Antibody recognition of a Methanosarcinales nucleotidyltransferase domain

A tryptophan on a helix, with a phenylalanine one turn before it and a tyrosine one turn after, marked the site on this target, a polymerase beta nucleotidyltransferase domain-containing protein from Methanosarcinales. The binder was an antibody Fv. All structures and effects on binding were computed from modelled interfaces, and none was measured.

Target sequence: MISKNDKLLILKYAKKYKLTRVILFGSSSERTDANDIDIGVIGLAPESFFDFCWELYRDLSKPLDVIDLSKDCLFNKLVKRDGVVLYG

Starting Fv: VH: QVHLVQSGSELKKPGASVKVSCKASGYTFTKHKMKWVRQAPGQGLEWMGWIKASTGKPAYAQGFTGRFVFSLDTSVDTAFLEISSLKTEDTGIYYCATFLWRVNEDIGLYTFEGEVWGRGTLVTVSS VL: QSVLTQPPSASGTPGQSVNISCSGSSSNTDLNHVYWYQQLPGTAPKLLIYRNNKRPSGVPDRFSGSKSDTSASLAISGLRSEDEADYYCATWDHSLDEWLFGGGTKLTVL

Predicted complex (target, then binder):
Amino acid sequence: MISKNDKLLILKYAKKYKLTRVILFGSSSERTDANDIDIGVIGLAPESFFDFCWELYRDLSKPLDVIDLSKDCLFNKLVKRDGVVLYG
Amino acid sequence: QVHLVQSGSELKKPGASVKVSCKASGYTFTKHKMKWVRQAPGQGLEWMGWIKASTGKPAYAQGFTGRFVFSLDTSVDTAFLEISSLKTEDTGIYYCATFLWRVNEDIGLYTFEGEVWGRGTLVTVSS
Amino acid sequence: QSVLTQPPSASGTPGQSVNISCSGSSSNTDLNHVYWYQQLPGTAPKLLIYRNNKRPSGVPDRFSGSKSDTSASLAISGLRSEDEADYYCATWDHSLDEWLFGGGTKLTVL
Repeated sequence: MISKNDKLLILKYAKKYKLTRVILFGSSSERTDANDIDIGVIGLAPESFFDFCWELYRDLSKPLDVIDLSKDCLFNKLVKRDGVVLYG
Repeated sequence: QVHLVQSGSELKKPGASVKVSCKASGYTFTKHKMKWVRQAPGQGLEWMGWIKASTGKPAYAQGFTGRFVFSLDTSVDTAFLEISSLKTEDTGIYYCATFLWRVNEDIGLYTFEGEVWGRGTLVTVSS
Repeated sequence: QSVLTQPPSASGTPGQSVNISCSGSSSNTDLNHVYWYQQLPGTAPKLLIYRNNKRPSGVPDRFSGSKSDTSASLAISGLRSEDEADYYCATWDHSLDEWLFGGGTKLTVL
């Protein structure tokens, strides 16, 4: 579980960057004491990826890992299947 | 290995212009922002703003919205700072710097790597 | 206008510990995450601490950081002569959309 403030920040930047979907995964989807926040994103323009990552990394309470779910791999399929949808 | 290589020292008279270069290597230039930082003699650090290498769009800190222009040449991975109508108070060291992100292309993972600075360019403006 | 305030100087002897403070202005309610930079004489700044308390690779664990809502502190334990440098805190200011640096602290190791 992530904090209410961190969720609001993720929603704010998801809207700013016009994302299709944001999915929370990893230990942060299940535990409040997770060391990192792990999200997968769909619909983020390639040229905006570093700006999106930086703005969230700057503001979130915990370090951020971002995965581009548009990449076709097994891990991303599992995130899409089992993760917690935060946006979209 | 990531490097930011800046152009050499400049000696100018008031009213002239100067263009400082910052050549990047070892990372994907067009995916990062280049920031500029000024340090006047014996003074602290001032963030001047940054330029987004993907679009060429600059953002200037308050106080740097006039005579200061950021630009790029993405064909040689180089950022530029141009200062026009130089004043003696423009004397100082000008640094370029960038936050770095590593991309694992296999899984699309983006990870913060740290920050790299150029060595600085001394600009001296004296009558 | 937002300001980050640092003491202009600090000192210690080899082996001692020192703390360098960084405070937001009274008009700000909260500091964003704080970054610390070390600037050795005649060199460019180097990122020493990021996001309040995290060290980049290669920074010794005798450098540590902490943060409260309105202030931050850099702690240096086991002082060494090579720690003599200027130290700057920095944070993103959301009201200005700018990076702010503190005024810097000159650390002298006696």

Antibody residues carry the prefix H: or L: for the heavy or light chain, and target residues carry none. Numbering runs sequentially along each chain and follows no antibody scheme.

In the starting model, the third heavy-chain loop lay across the helix bearing Phe50, Trp54 and Tyr57, and paired its backbone with a strand at Val66 and Asp68. Heavy-chain lysines met Asp51, while the light chain covered the end of the helix and the loop beyond it. Each design was made from the baseline, the best sequence up to that point, and compared with it.

The H:His32→Gly + H:Tyr110→Asn variant's affinity was estimated to be lower than that of the starting baseline. H:His32 had rested on Phe50, and H:Tyr110 had covered Phe49, Phe50 and Cys53 while its backbone bonded to that of Val66. The variant could not be placed reliably, so its contacts were unknown. Removing rings from a nonpolar patch was a plausible cause, though neither swap could be singled out.

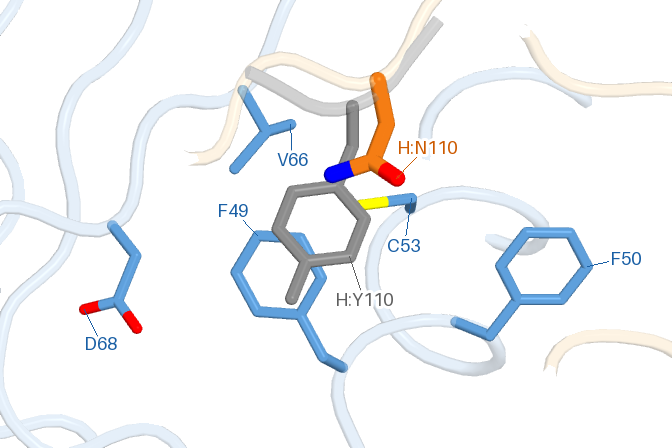
H:Tyr110→Asn beside Phe49, Phe50, Cys53 and Val66, with the old side chain in gray, the new one in orange and target residues in blue. These views use one predicted model apiece and draw its polar contacts as dashes; the text goes by what most predictions agree on, which may be fewer bonds.

The predicted effect of H:Lys33→Arg + L:Tyr50→Asp was to strengthen binding greatly. H:Arg33 kept the lysine's salt bridge to Asp51. At the framework position L:50, aspartate stayed against Tyr57, as tyrosine had, and added a hydrogen bond to it. A carboxylate is a good acceptor for a phenolic hydroxyl, and a guanidinium pairs well with an acid, so either swap could have contributed. Both were carried into the baseline.

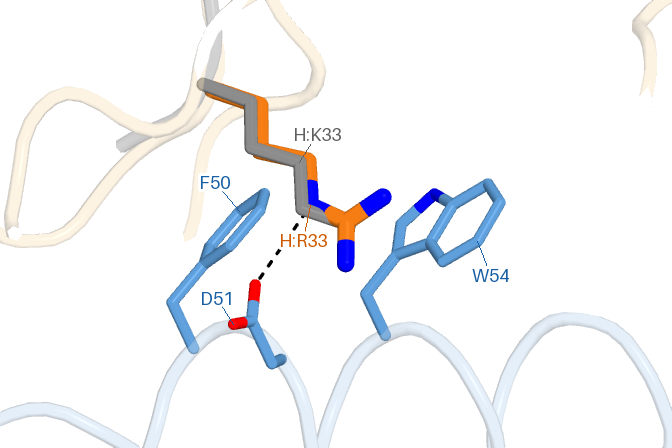
H:Lys33→Arg with target residues Phe50, Asp51 and Trp54.

In silico, H:Tyr110→Lys + L:Tyr35→Phe lowered affinity. H:Lys110 held on to Phe49 and the Val66 backbone but exchanged Cys53 for Phe50, and the nearby backbone bond from H:Gly108 to Asp68 disappeared. L:Phe35 met Trp54, whereas the tyrosine had only grazed Tyr57 and Arg58. A charge beside the nonpolar patch may have disturbed the strand pairing, although the light-chain swap could also have mattered.

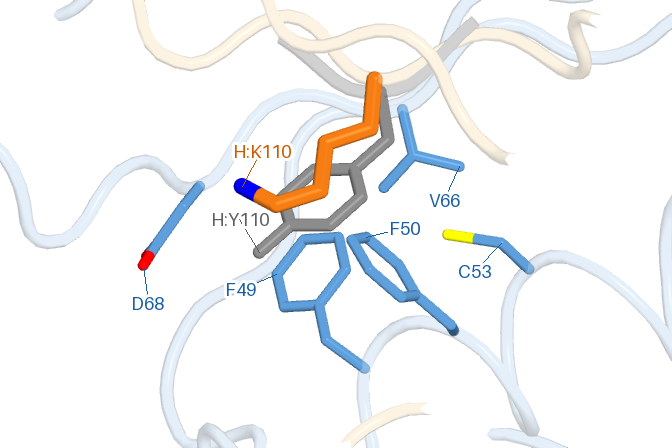
H:Tyr110→Lys with Phe49, Phe50, Cys53, Val66 and Asp68.

When L:Trp92→Val was introduced into the baseline, modelled binding was essentially unchanged. The tryptophan, in the third light-chain loop, had leaned on Arg58, and valine reached both Arg58 and Trp54. New packing appeared around Tyr57 and Arg58, while L:Arg51 lost its bonds to the backbone of Tyr57 and Leu60. Gains and losses may have cancelled, and the swap was not kept.

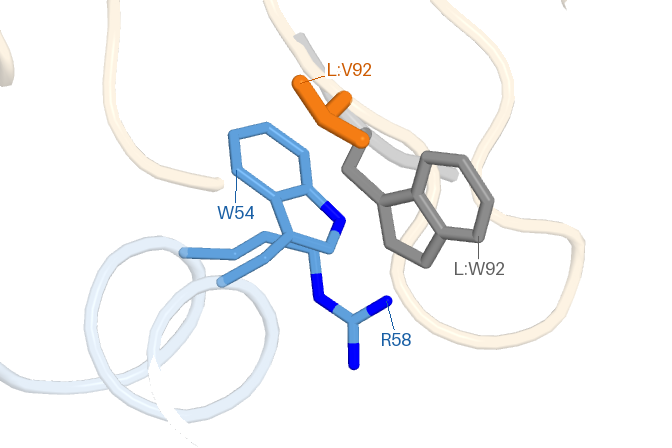
L:Trp92→Val beside Trp54 and Arg58.

The affinity of H:Phe112→Leu + L:Tyr35→Glu was estimated to be far below the baseline's. H:Leu112 still touched Tyr57, but L:Glu35 found no lasting partner in place of the tyrosine's glancing contacts. L:Arg51 lost its bond to Leu60, although new light-chain contacts formed with Arg58 and Pro63. The cost may have come from losing an aromatic face against Tyr57, from an unpaired charge near the interface, or from both.

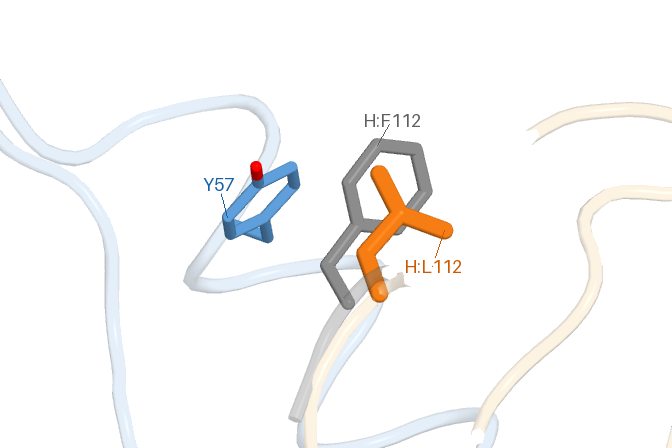
H:Phe112→Leu beside the target's Tyr57.

What H:Phe99→Val did to predicted binding was weaken it. At this position, near the base of the third heavy-chain loop, both side chains contacted Trp54. H:Trp50 lost its hold on that indole, however, and H:Phe112 and L:Tyr35 took up contact with it, while H:Arg33 gained a salt bridge to Glu55. Valine was probably too small to support the original packing around Trp54.

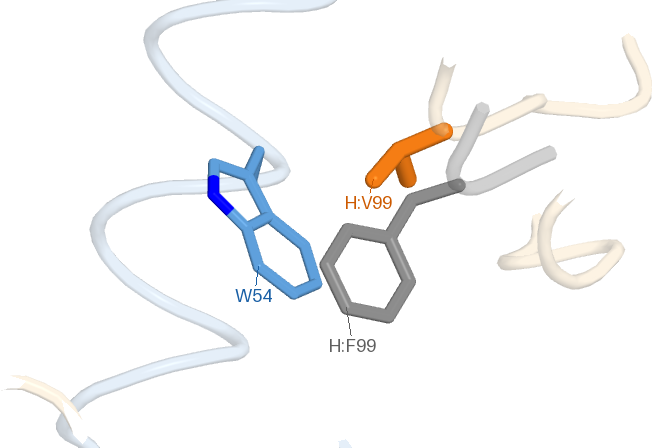
H:Phe99→Val beside the target's Trp54.

By computation, L:His33→Asp + L:Arg51→Leu left affinity about where it was. L:His33 had touched Asp59 and Ser61 and bonded to the Leu60 backbone, whereas aspartate only skimmed that loop. L:Leu51 gave up the arginine's bonds to the backbone of Tyr57, Leu60 and Ser61, but lay against Tyr57, Lys62 and Pro63. That packing, with new contacts from H:Arg33 to Glu55 and H:Phe112 to Trp54, may have compensated. The baseline stood.

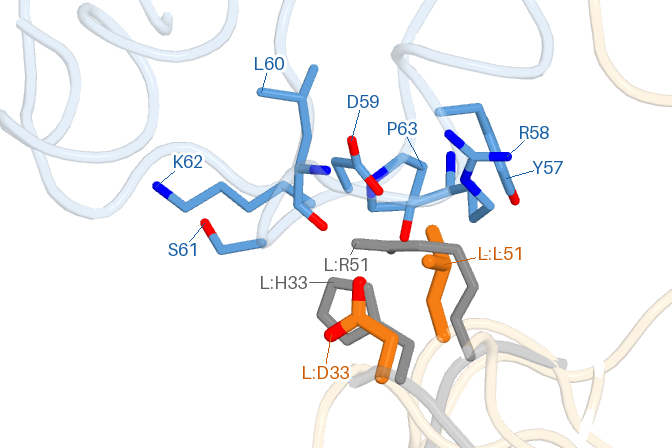
L:His33→Asp + L:Arg51→Leu along the target segment from Tyr57 to Pro63.

With H:Lys31→Phe + L:Tyr35→Val in place, binding was predicted to weaken. In the first heavy-chain loop, phenylalanine settled on Glu47 and Phe50, where lysine had scarcely reached Phe50. L:Val35 made no consistent contact with the target. The added packing was thus not enough to improve the pair, and L:Tyr35 may have had a supporting role greater than its light touch on Tyr57 and Arg58 suggested.

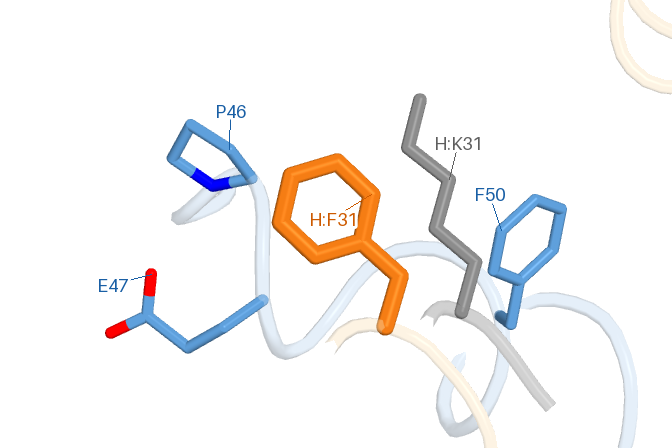
H:Lys31→Phe with Pro46, Glu47 and Phe50.

The H:Tyr110→Ile variant's estimated affinity was close to that of the baseline. Isoleucine preserved the contacts with Phe49 and Cys53 and the backbone bond to Val66, and it also reached Phe50. Nearby, H:Ile107 gained a backbone hydrogen bond to Asn76. The position apparently needed neither a ring nor a hydroxyl, provided a nonpolar side chain covered the patch. The tyrosine was retained.

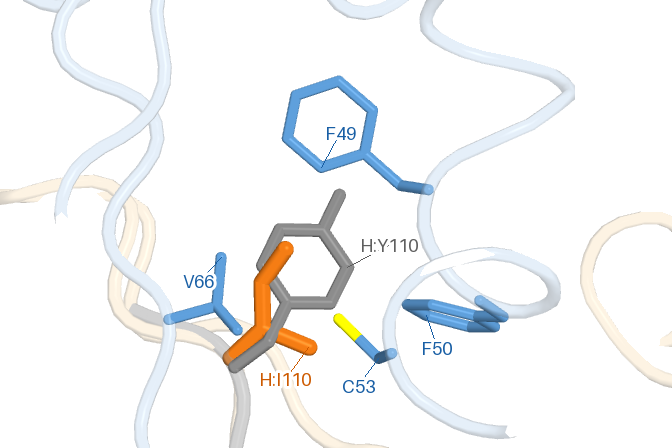
H:Tyr110→Ile with Phe49, Phe50, Cys53 and Val66.

The computed effect of H:Phe112→Val + L:His33→Met was to weaken binding sharply. Valine remained against Tyr57, which L:Tyr35 now also contacted, but it offered less surface than a phenyl ring. Methionine lacked the histidine's bond to the Leu60 backbone and merely brushed the stretch from Arg58 to Ser61. Since an earlier design had tolerated losing that bond, suspicion fell more on H:112, though the pair did not isolate it.

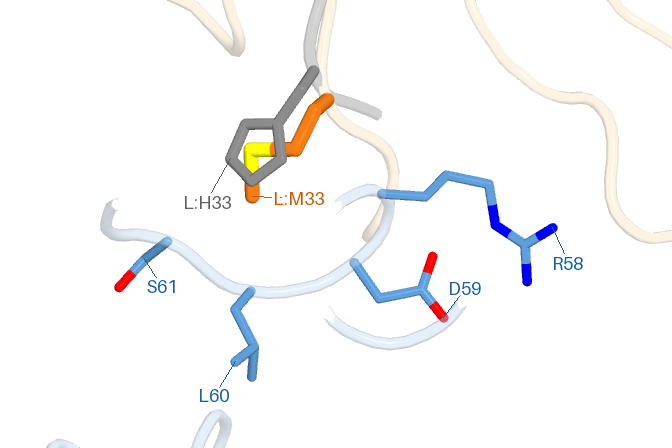
L:His33→Met with Arg58, Asp59, Leu60 and Ser61.

In silico, H:Trp101→Tyr + H:Tyr110→Asp lowered affinity by a wide margin. H:Trp101, in the third heavy-chain loop, had spanned Phe50, Cys53, Trp54 and Tyr57, and H:Tyr110 had covered Phe49 and Cys53. No dependable binding arrangement emerged for the variant. A carboxylate would be costly to bury on that nonpolar surface, but there were no contacts with which to check the idea or apportion the loss.

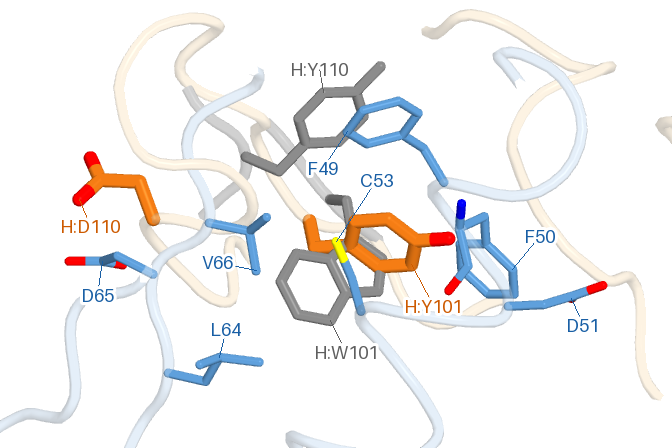
H:Trp101→Tyr + H:Tyr110→Asp, laid onto the earlier design's pose, with Phe49, Phe50, Cys53 and Val66.

When H:Glu105→Val + H:Phe112→Ser was introduced, modelled binding weakened. H:Val105 made a backbone hydrogen bond to Lys71, which the glutamate had hardly touched in this baseline. H:Ser112 still contacted Tyr57, now joined by H:Phe99. A small polar side chain was probably a poor substitute for the ring, in keeping with the other designs that shrank H:112, although each had included a second swap.

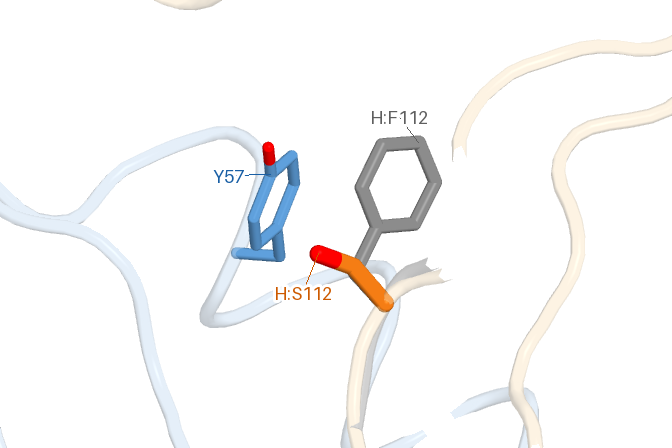
H:Phe112→Ser beside the target's Tyr57.

The affinity of L:His33→Gln was estimated to be lower than the baseline's. In the first light-chain loop, glutamine bonded to the backbone of Asp59 instead of Leu60, and its packing shifted from Asp59 and Ser61 to Asp59 and Leu60. L:Arg51 lost its bonds to the backbone of Tyr57 and Leu60 while gaining other contacts with Tyr57 and Pro63. Similar losses had been tolerated elsewhere, so the contacts did not fully explain the result.

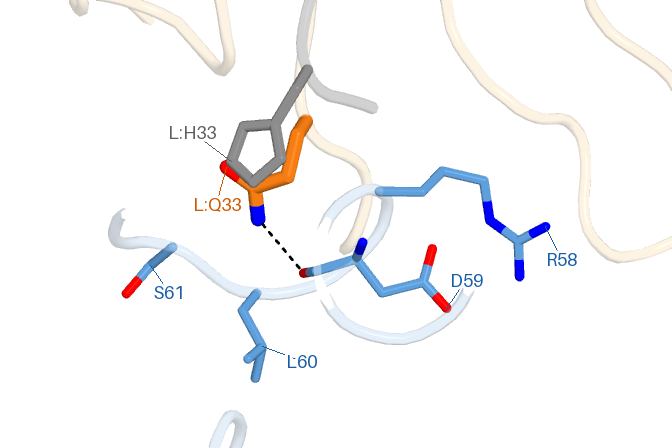
L:His33→Gln with Arg58, Asp59, Leu60 and Ser61.

What H:Lys52→Leu + H:Thr111→Lys did to predicted binding was strengthen it. Leucine, in the second heavy-chain loop, surrendered a salt bridge to Asp51 and made only faint contact, while H:Lys111 lay against Asp65, which threonine had only just reached. H:Trp50 and H:Phe99 gained contact with Phe50, and H:Ser54 with Glu47. A closer fit on the helix or a positive charge near Asp65 could have accounted for the gain. Both swaps joined the baseline.

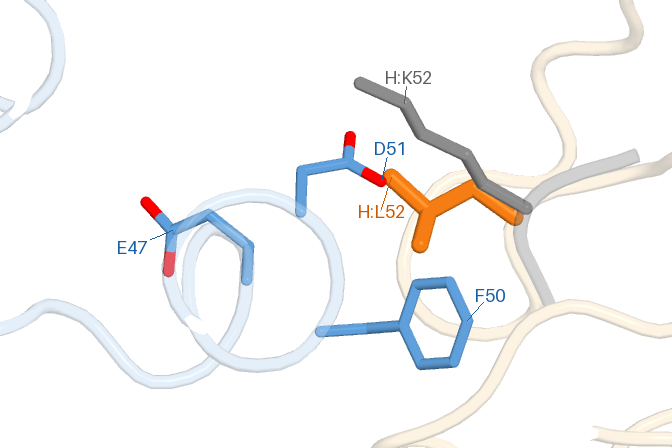
H:Lys52→Leu with Glu47, Phe50 and Asp51.

By computation, H:Trp101→Leu raised affinity. Leucine kept the tryptophan's contacts with Phe50 and Cys53 but released Tyr57. H:Phe112 now reached Phe50 and Cys53, and H:Glu105 gained a backbone bond to Lys71, although H:Phe99 left Phe50 and L:Tyr35 left Trp54. The smaller nonpolar side chain seemed to make room for H:Phe112 to lie more fully along the helix. The swap was carried forward.

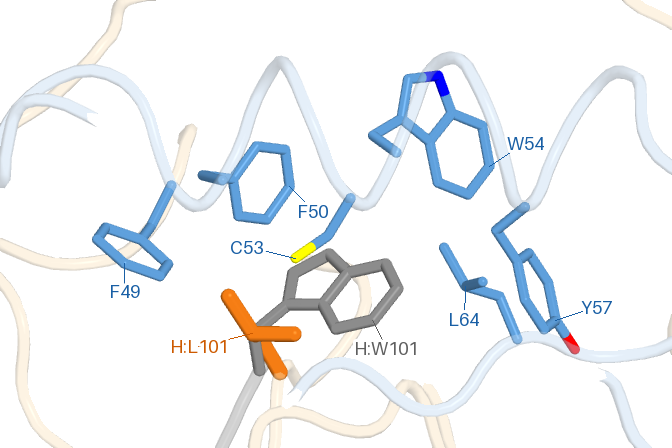
H:Trp101→Leu with Phe50, Cys53, Trp54 and Tyr57.

Once H:Leu101→Ser + L:Arg51→Leu was added to that baseline, binding was predicted to weaken. Serine lost the hold on Phe50 and Cys53. L:Leu51 touched Tyr57 and Pro63 but could not reproduce the arginine's bonds to the Tyr57 and Leu60 backbone. The contacts of H:Glu105 with Lys71 and H:Leu109 with Ile67 also lapsed. Because L:Leu51 had been tolerated in another pairing, the uncovered patch at H:101 was the likelier cause.

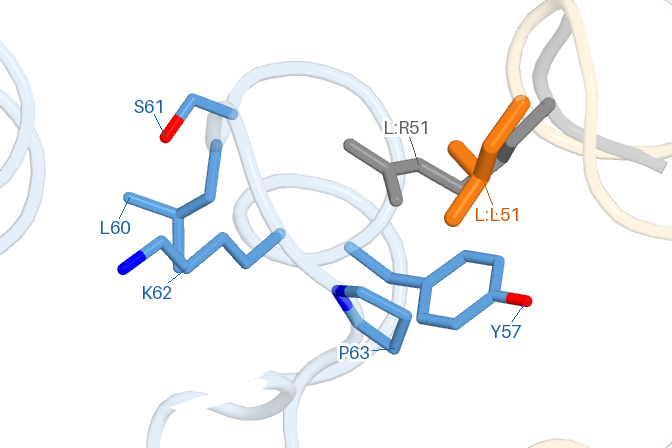
L:Arg51→Leu with Tyr57, Leu60, Lys62 and Pro63.

The H:Leu101→Phe + H:Tyr110→Gln variant's affinity was estimated to fall below the baseline's. H:Phe101 added Trp54 and Tyr57 to the leucine's contacts, but H:Phe112 withdrew from Phe50 and Cys53, and H:Ser54 lost a bond to the Glu47 backbone. H:Gln110 kept Phe49 and the Val66 backbone bond and also touched Cys53. A ring at H:101 may again have crowded H:Phe112, or the polar amide may have suited the patch poorly.

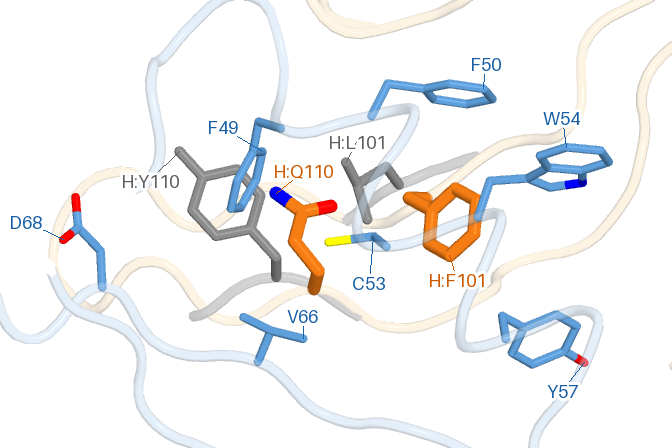
H:Leu101→Phe + H:Tyr110→Gln with Phe49, Phe50, Cys53, Trp54, Tyr57 and Val66.

The best design overall carried H:Lys33→Arg + H:Lys52→Leu + H:Trp101→Leu + H:Thr111→Lys + L:Tyr50→Asp. It was predicted to bind far better than the starting Fv, and its interface was modelled with confidence.

Final Fv: VH: QVHLVQSGSELKKPGASVKVSCKASGYTFTKHRMKWVRQAPGQGLEWMGWILASTGKPAYAQGFTGRFVFSLDTSVDTAFLEISSLKTEDTGIYYCATFLLRVNEDIGLYKFEGEVWGRGTLVTVSS VL: QSVLTQPPSASGTPGQSVNISCSGSSSNTDLNHVYWYQQLPGTAPKLLIDRNNKRPSGVPDRFSGSKSDTSASLAISGLRSEDEADYYCATWDHSLDEWLFGGGTKLTVL

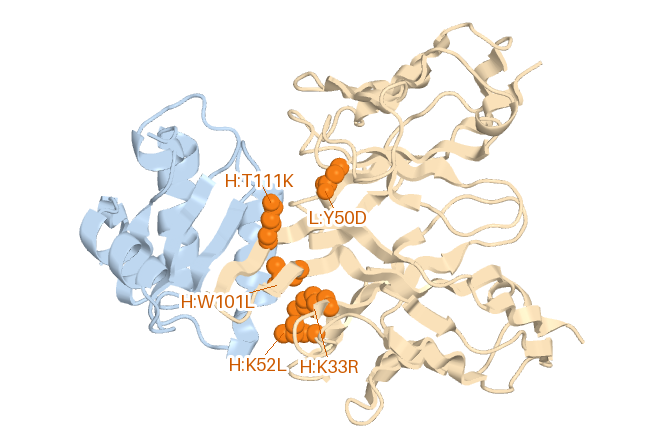
The whole final complex, with the target in pale blue, the binder in pale orange and side chains that differ from the start as orange spheres.

The predictions favored a well-fitted nonpolar cover over Phe49, Phe50, Cys53, Trp54 and Tyr57. That meant phenylalanine over valine at H:99 and, on the evidence of paired swaps, phenylalanine at H:112. At H:101, leucine did better than tryptophan, apparently by leaving room for its neighbour. H:110 accepted tyrosine or isoleucine, while its backbone and that of H:Gly108 paired with the target strand.

Around this core, the favored polar arrangement placed H:Arg33 at Asp51, L:Asp50 at Tyr57 and H:Lys111 near Asp65, though each arrived with another swap. The salt bridge from H:52 and the large ring at L:92 appeared dispensable. The models disfavored glutamine at L:33 and, in combinations, small polar or charged replacements and glutamine at H:110, smaller side chains at H:112, serine or a ring at H:101, and the replacements tried for L:Tyr35. On this target they favored side chains that fitted together over the helix, even when a bulkier one could touch more of it.